# Designing a minibinder against a LuxR-family regulator

The surface this binder covers is formed mainly by two helices of the target, with a loop and part of a strand beside them. It combines leucines, isoleucines and phenylalanines with several charged side chains. The target is a two-component transcriptional regulator of the LuxR family from Ohtaekwangia.

Target sequence: MIGKLKKRIVLIEEDDKLREGLSFTIERSGAYSLVNSYKFYSDAVKQVHRDCPNLVIIDIAVSDMDGVEGIRTLKSRYPADIIVFTEVDSPQVINDVLSLGICGYILKDIALPEFIHSLELIVNGGAVLSPSIAKTVLEFFHLNPYTPLSSRETDVLKLITRGKTYSEIASELNIAVETSKTHIRNIYKKLNVNSKSEAVRKALNDKLVSVGVD

Starting binder, 93 residues: MKKLNLIEEARDGLMDFLEQGADLKSFAFFFEKLKEFEKEAEKSKDKKKLKEKFKKLVEEFDKYYREYIGEDEFYREFLKYLKSIEKELEKAQ

Modelled complex:
Amino acid sequence: MIGKLKKRIVLIEEDDKLREGLSFTIERSGAYSLVNSYKFYSDAVKQVHRDCPNLVIIDIAVSDMDGVEGIRTLKSRYPADIIVFTEVDSPQVINDVLSLGICGYILKDIALPEFIHSLELIVNGGAVLSPSIAKTVLEFFHLNPYTPLSSRETDVLKLITRGKTYSEIASELNIAVETSKTHIRNIYKKLNVNSKSEAVRKALNDKLVSVGVD
Amino acid sequence: MKKLNLIEEARDGLMDFLEQGADLKSFAFFFEKLKEFEKEAEKSKDKKKLKEKFKKLVEEFDKYYREYIGEDEFYREFLKYLKSIEKELEKAQ
């Protein structure tokens, strides 16, 4: 067996019964080595350099840490492929997680053989999205690809279209009030508008902001 | 046939079955109950007690099926398979 090594997997899953069952199934397949499983992100982050995983399967709904930040921390600590395996399907979380560079986003509404098959696809160099996740990702491309706005400026413009003041924008985005004013000024300059009403009209006409749930 | 070997073969067969179509919530339940049974089987040398405990396991799966799954061909066949294992355990004397 020289030169053929099983892929090393770490699982992060808060549900004890599911974590134990999936860990057993992964190991039983004979194709993978289930190095460790953890209930919480914090424990996995502490051990990732010892575990040396090729692949980390992560539920982002784990209660001890923000799931997006947990993924960012793991990737900064060790170069492993990430599969999100979760019940969370909000478009904002999907967008944030995808921007971090993951290999799969799989909802827990699948059957066990579909989970097993998804692992096979990813280990062989593929990527997997659950059908409803894939649909949400495709909807992200309904926005104008030629937007002159940065990602942060788009967030600010979205709040402007909802009637927020620069102070409310600062509070909601957790930025300084002067930073929100700077973003608004830059938005008006980039859109070549002189008023809030003009900015709102242009945002809607040019599809510069999403109208999703959020 | 050794007690532990027969129990491991039964688990492998049940896992093979579940891996063909079980939803994850039901899988987690069934796996937990199988693990509890195996833990008790490791402690006991009494084949009669082990057969009774496996019969109780089959009854727990049947109850779960009736309460949470309902009419479903996959799980009905799973229960039939469980009952076939029960018969083989009775023959292993």
């Amino acid at each position: 067996m020289i030169g053929k090594l099983k892929k090393r997997i770490v699982l992060i899953e808060e549900d004890d019964k599911l974590r134990e069952g999936l860990s057993f199934t992964i190991e039983r397949s004979g194709a993978y080595s289930l190095v460790n499983s953890y209930k919480f992100y914090s424990d996995a982050v502490k051990q990732v350099h010892r575990d040396c995983p090729n692949l980390v399967i992560i539920d982002i709904a784990v209660s001890d840490m923000d799931g997006v930040e947990g993924i960012r921390t793991l990737k900064s600590r060790y170069p492993a492929d990430i599969i999100v395996f979760t019940e969370v399907d909000s478009p904002q979380v999907i967008n944030d997680v995808l921007s971090l560079g993951i290999c799969g986003y799989i909802l827990k509404d699948i059957a066990l053989p579909e989970f097993i098959h998804s692992l096979e696809l990813i280990v062989n160099g593929g990527a997997v999205l659950s059908p409803s996740i894939a649909k949400t990702v495709l909807e992200f491309f309904h926005l104008n690809p030629y937007t002159p706005l940065s990602s942060r400026e788009t967030d600010v413009l979205k709040l402007i279209t909802r009637g927020k003041t620069y102070s409310e924008i600062a509070s909601e985005l957790n930025i300084a009030v002067e930073t929100s004013k700077t973003h608004i000024r830059n938005i008006y300059k980039k859109l070549n508008v002189n008023s809030k009403s003009e900015a709102v009209r242009k945002a809607l006409n040019d599809k510069l902001v999403s109208v999703g749930v959020d | 046939m050794k007690k532990l070997n027969l129990i491991e073969e039964a688990r492998d067969g049940l896992m093979d079955f579940l891996e063909q179509g079980a939803d994850l919530k039901s899988f987690a339940f069934f796996f937990e109950k199988l693990k509890e049974f195996e833990k008790e089987a490791e402690k006991s040398k009494d084949k009669k007690k082990l057969k009774e405990k496996f019969k109780k396991l089959v009854e727990e799966f049947d109850k779960y099926y009736r309460e949470y799954i309902g009419e479903d061909e996959f799980y009905r066949e799973f229960l039939k398979y469980l009952k076939s294992i029960e018969k083989e355990l009775e023959k292993a004397q």

On the binder's first helix, R11 and M15 lie against target F24, while D12, M15, D16 and E19 gather around target R28. In the following loop, A22 makes a main-chain hydrogen bond with target L112. The second helix places L24 against target F85, K108, I110 and L112, and runs F27, A28, F31, E32 and K35 along the target helix that carries K17, E20 and G21.

All structures and outcomes here are predictions from computation, untested by experiment. Each mutant is made from, and compared with, the best design so far, called the template.

## 1. D16F and A22S

With D16F and A22S, the mutant ranks worse than the starting design. Binder D16 forms a salt bridge with target R28, which phenylalanine only grazes, while S22 keeps the backbone bond to target L112. Binder D12 also loses its hydrogen bond to R28, and some packing elsewhere loosens. The missing charge is the likelier cause.

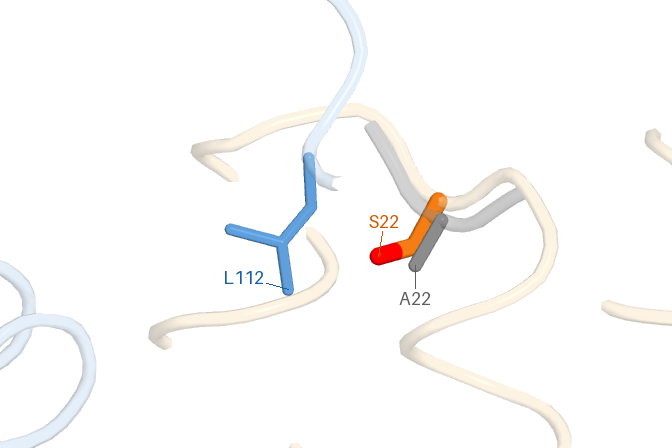
Binder A22S beside target L112, with the old side chain gray, the new one orange and the target blue. Only one of the repeated predictions is pictured each time, with dashes for its possible hydrogen bonds; only those that persist from model to model count as bonds in the text.

## 2. L4K and M15V

L4K with M15V leaves the ranking about where it was, so the template stays. Binder position 4 has no lasting contact with the target in either form. Valine at 15 rests against target F24 and R28 as methionine does, suggesting that a smaller hydrophobic side chain is adequate there.

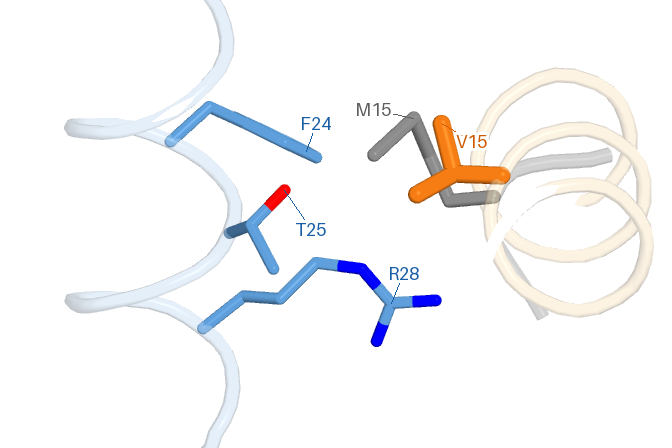
Binder M15V with target F24, T25 and R28.

## 3. L24M and Q93S

The calculation favors L24M with Q93S, and this mutant becomes the template. Binder M24 keeps target F85 and L112 but trades K108 and I110 for L18, L22 and F115. Binder F27 also gains target L22. Methionine's longer, flexible chain probably reaches further into this hydrophobic cluster. Position 93 makes no stable contact, so L24M is the more plausible contributor, though it is not tested alone.

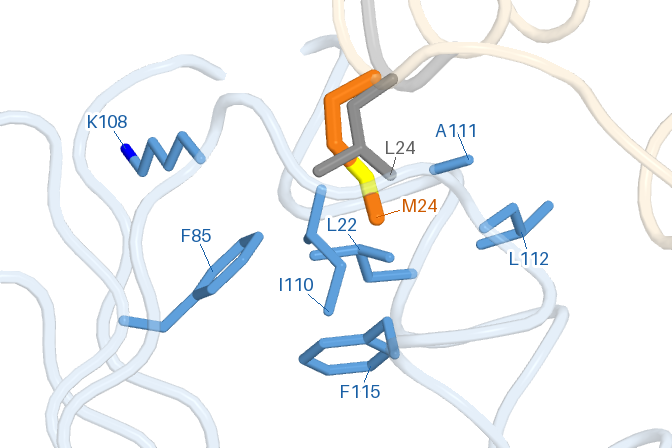
Binder L24M among target L22, F85, K108, I110, L112 and F115.

## 4. M15W and Q20R

Combining M15W and Q20R makes predicted binding far weaker. In the template, binder M15 sits against target F24 and R28, and Q20 just brushes target P113. The mutant cannot be placed reliably on the target, so its contacts are unknown. Tryptophan may be too bulky for a site that accepts methionine or valine.

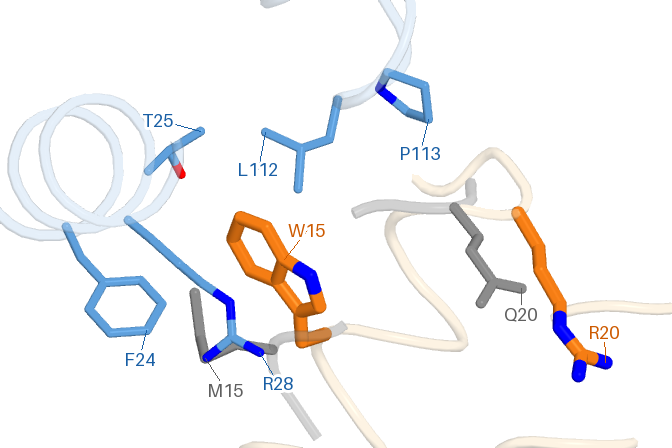
Binder M15W and Q20R with target F24, R28 and P113.

## 5. D12W and M15V

The mutant carrying D12W and M15V ranks far worse. No dependable bound structure emerges. In the template, binder D12 holds target R28 through a salt bridge and a backbone hydrogen bond. Because M15V is tolerated in mutant 2, suspicion falls on D12W, which puts a large neutral ring in place of a small acid.

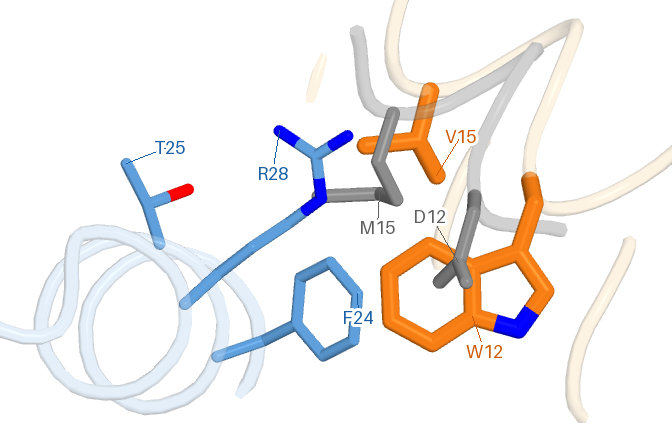
Binder D12W and M15V near target F24, T25 and R28.

## 6. R11M and F31H

R11M plus F31H is strongly disfavored by the calculation. Both original binder residues lean on target F24, and F31 also covers target E20 and G21. Glycine leaves a flat patch on a helix that suits a phenyl ring, and the smaller, more polar histidine may cover it poorly. The mutant's binding mode is uncertain, however, and R11M could share the blame.

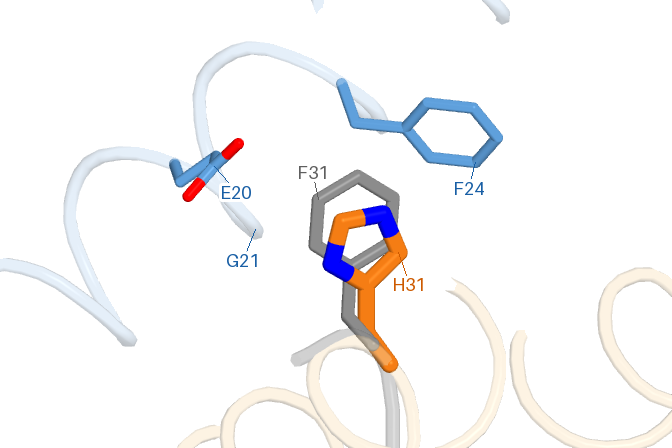
Binder F31H with target E20, G21 and F24.

## 7. E19T and E32Q

Together, E19T and E32Q are expected to hurt badly. In the template, binder E19 pairs with target R28 and lies along T25, L112 and I116, while binder E32 pairs with target K17. The mutant yields no trustworthy complex to inspect, but removing both negative charges is a reasonable explanation.

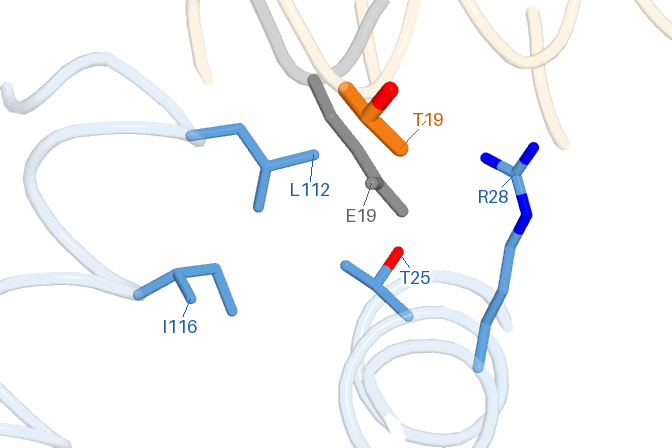
Binder E19T with target T25, R28, L112 and I116.

## 8. D16S and M24Q

Predicted binding is much weaker with D16S and M24Q. The mutant's position on the target is unresolved. Serine cannot reproduce binder D16's salt bridge to target R28. Glutamine is about as long as methionine, but would bring a polar amide among target L18, L22, F85, L112 and F115, where burying it is probably costly.

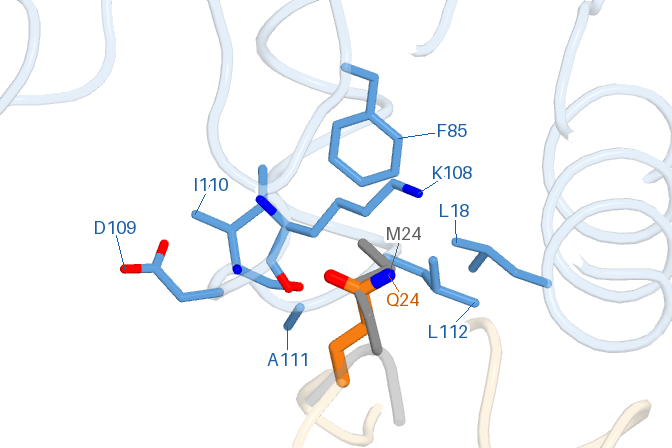
Binder M24Q near target L18, F85, I110 and L112.

## 9. A22L and F31L

A22L with F31L ranks far below the template. No convincing bound arrangement is found. Binder A22 bonds to target L112 through its backbone, which leucine could also do, though the extra bulk might disturb the loop. At binder position 31, leucine remains hydrophobic but lacks the flat ring that covers target E20, G21 and F24. Either replacement could be responsible.

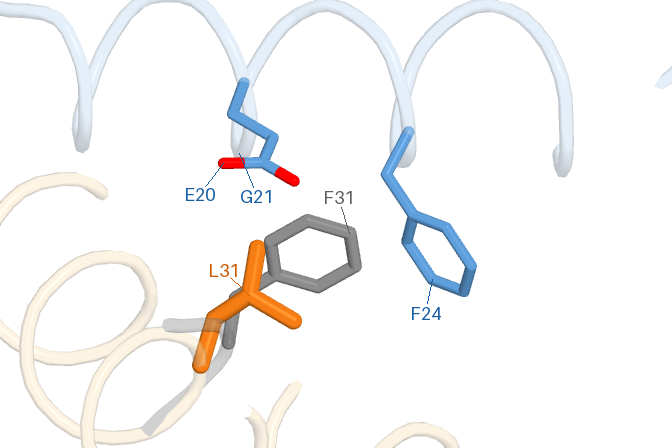
Binder F31L with target E20, G21 and F24.

## 10. A10I and E59K

A10I with E59K ranks better, and both replacements join the template. Neither binder position, in the first and third helices respectively, contacts the target steadily before or after, and binder F27 actually loses its contact with target L22. The contacts do not explain the gain. An effect on the binder's own fold is possible.

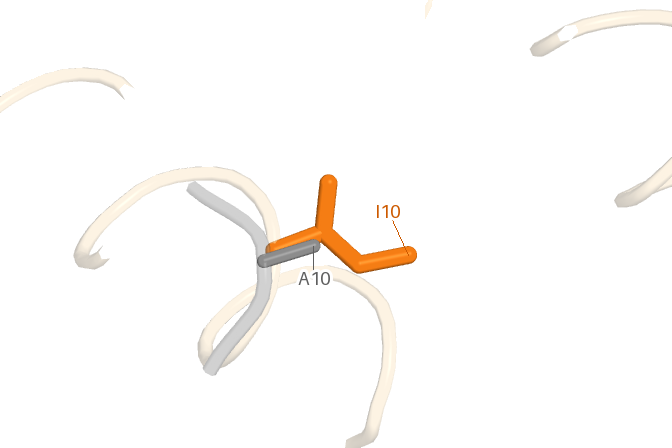
Binder A10I, with no target residue near enough to be drawn.

## 11. D12E and D16G

The calculation disfavors D12E with D16G. Binder E12 retains the salt bridge to target R28 and adds a backbone hydrogen bond to it, but G16 gives up its salt bridge and hardly reaches the arginine. D16G looks the more damaging, particularly as glycine tends to destabilize helices.

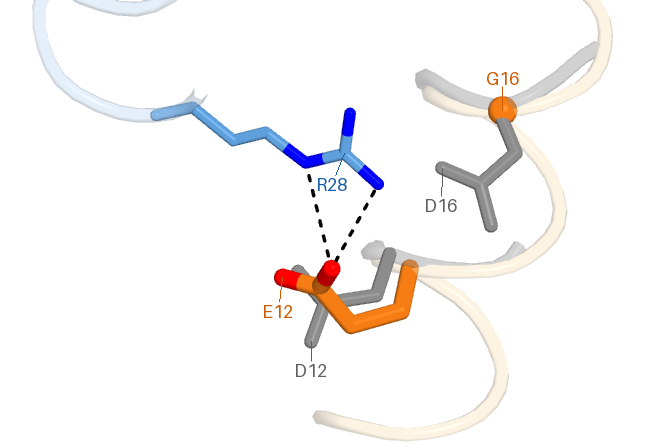
Binder D12E and D16G beside target R28.

## 12. E19D and M24L

With E19D and M24L, predicted binding is far weaker. Binder D19 still pairs with target R28, but no longer lies against T25 and I116. Binder L24 regains target I110 while losing L18, L22 and F115. Both replacements preserve chemical character and shorten the side chain, which suggests that reach matters.

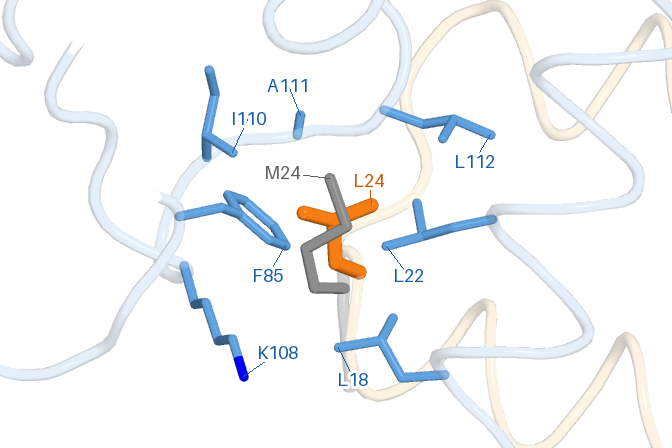
Binder M24L among target L18, L22, F85, I110 and L112.

## 13. D16P and Q20R

The D16P and Q20R mutant ranks much worse. Binder R20, like the glutamine, only skims target P113. Proline removes position 16's salt bridge to target R28, and binder D12 and M15 lose their hold on that arginine too. Binder E19 gains a hydrogen bond to target T25 but leaves I116. These spreading changes would fit a proline distorting the first helix.

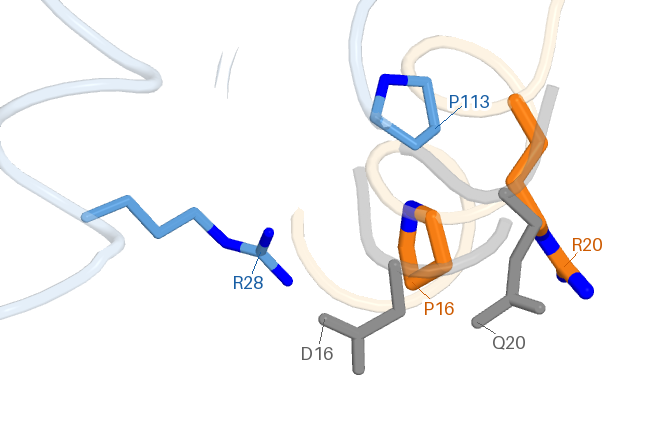
Binder D16P and Q20R with target R28 and P113.

## 14. D23Y and M24I

Pairing D23Y with M24I is expected to hurt. Yet binder Y23 settles against target D109, I110 and A111, a loop the aspartate scarcely meets. Binder I24 adds packing and a backbone bond with target I110, and binder K25 gains a salt bridge to target E87. Against this, I24 misses target L22, and binder E19 exchanges its packing on target T25 and I116 for a hydrogen bond to T25. Those losses may outweigh the new contacts.

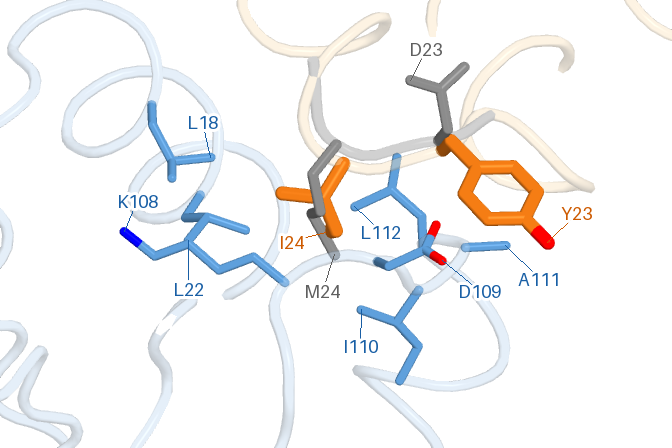
Binder D23Y and M24I with target L18, L22 and K108 through L112.

## 15. E19Y and F31Y

E19Y alongside F31Y is heavily disfavored by the calculation. Binder Y31 covers the same target residues as phenylalanine. Binder Y19 keeps target T25 and I116 but cannot form the salt bridge to R28, and binder M15 also slips off that arginine. The lost charge at 19 seems the main problem.

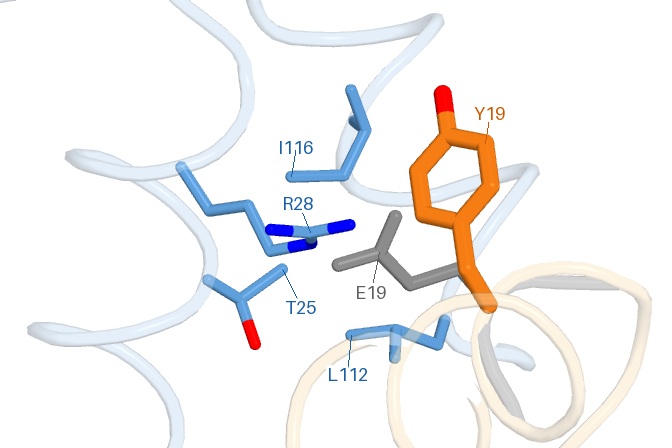
Binder E19Y with target T25, R28, L112 and I116.

## 16. F27Y and F31Y

F27Y with F31Y ranks about level with the template, which is kept. Binder Y27 stays against target G21 and L112 and adds hydrogen bonds to T25 and the G21 backbone, while binder E19 loses its packing on T25. These effects may cancel. Binder Y31 again preserves its contacts, supporting the inference that E19Y drives the previous loss.

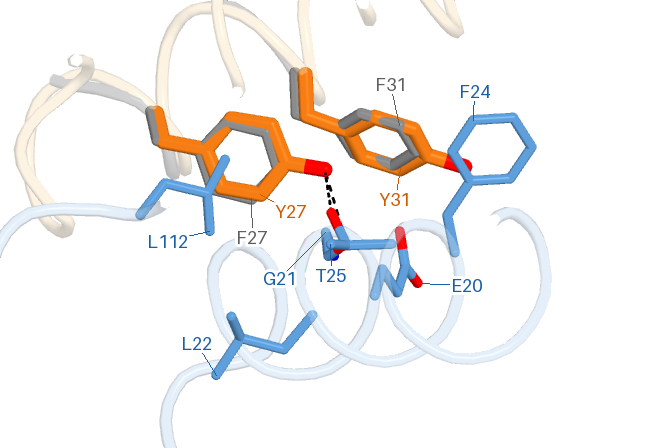
Binder F27Y and F31Y with target E20, G21, F24, T25 and L112.

## What this target wants from a binder

The best design is mutant 10, which carries A10I, L24M, E59K and Q93S. It ranks far better than the start, and its interface is predicted with confidence.

Final sequence: MKKLNLIEEIRDGLMDFLEQGADMKSFAFFFEKLKEFEKEAEKSKDKKKLKEKFKKLVKEFDKYYREYIGEDEFYREFLKYLKSIEKELEKAS

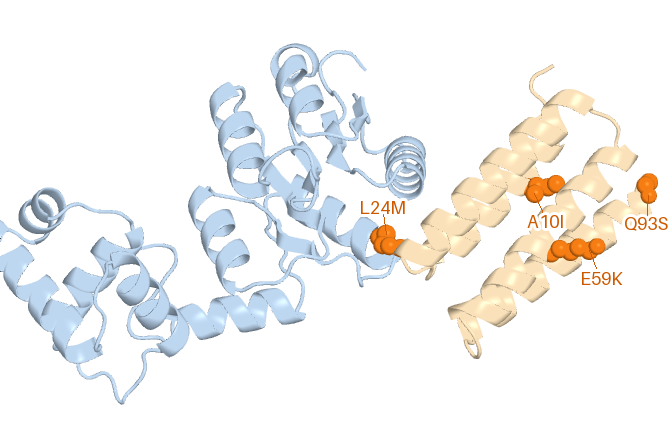
The whole final complex, with the target pale blue, the binder pale orange and side chains that differ from the start as orange spheres.

The predictions favor a long, flexible, nonpolar side chain at binder position 24, where methionine reaches target L18, L22, F85, L112 and F115. They also favor aromatic rings at 27 and 31 over target G21, with tyrosine tolerated. Around target R28, they favor acids at binder positions 12, 16 and 19, with glutamate at 19 long enough to lie against target T25 and I116 as well. Position 15 appears to suit a modest hydrophobic residue, methionine or valine.

The favored interface also keeps binder R11 on target F24, binder A28 on target K17 and L18, and the backbone bond from binder A22 to target L112. Binder E32 and K35 pair with target K17 and E20, respectively.

The calculation disfavors mutants that remove an acid facing R28, put tryptophan at 12 or 15, place proline or glycine at 16, make 24 shorter or polar, or use histidine or leucine at 31. Because replacements always come in pairs here, each single-position preference remains an inference.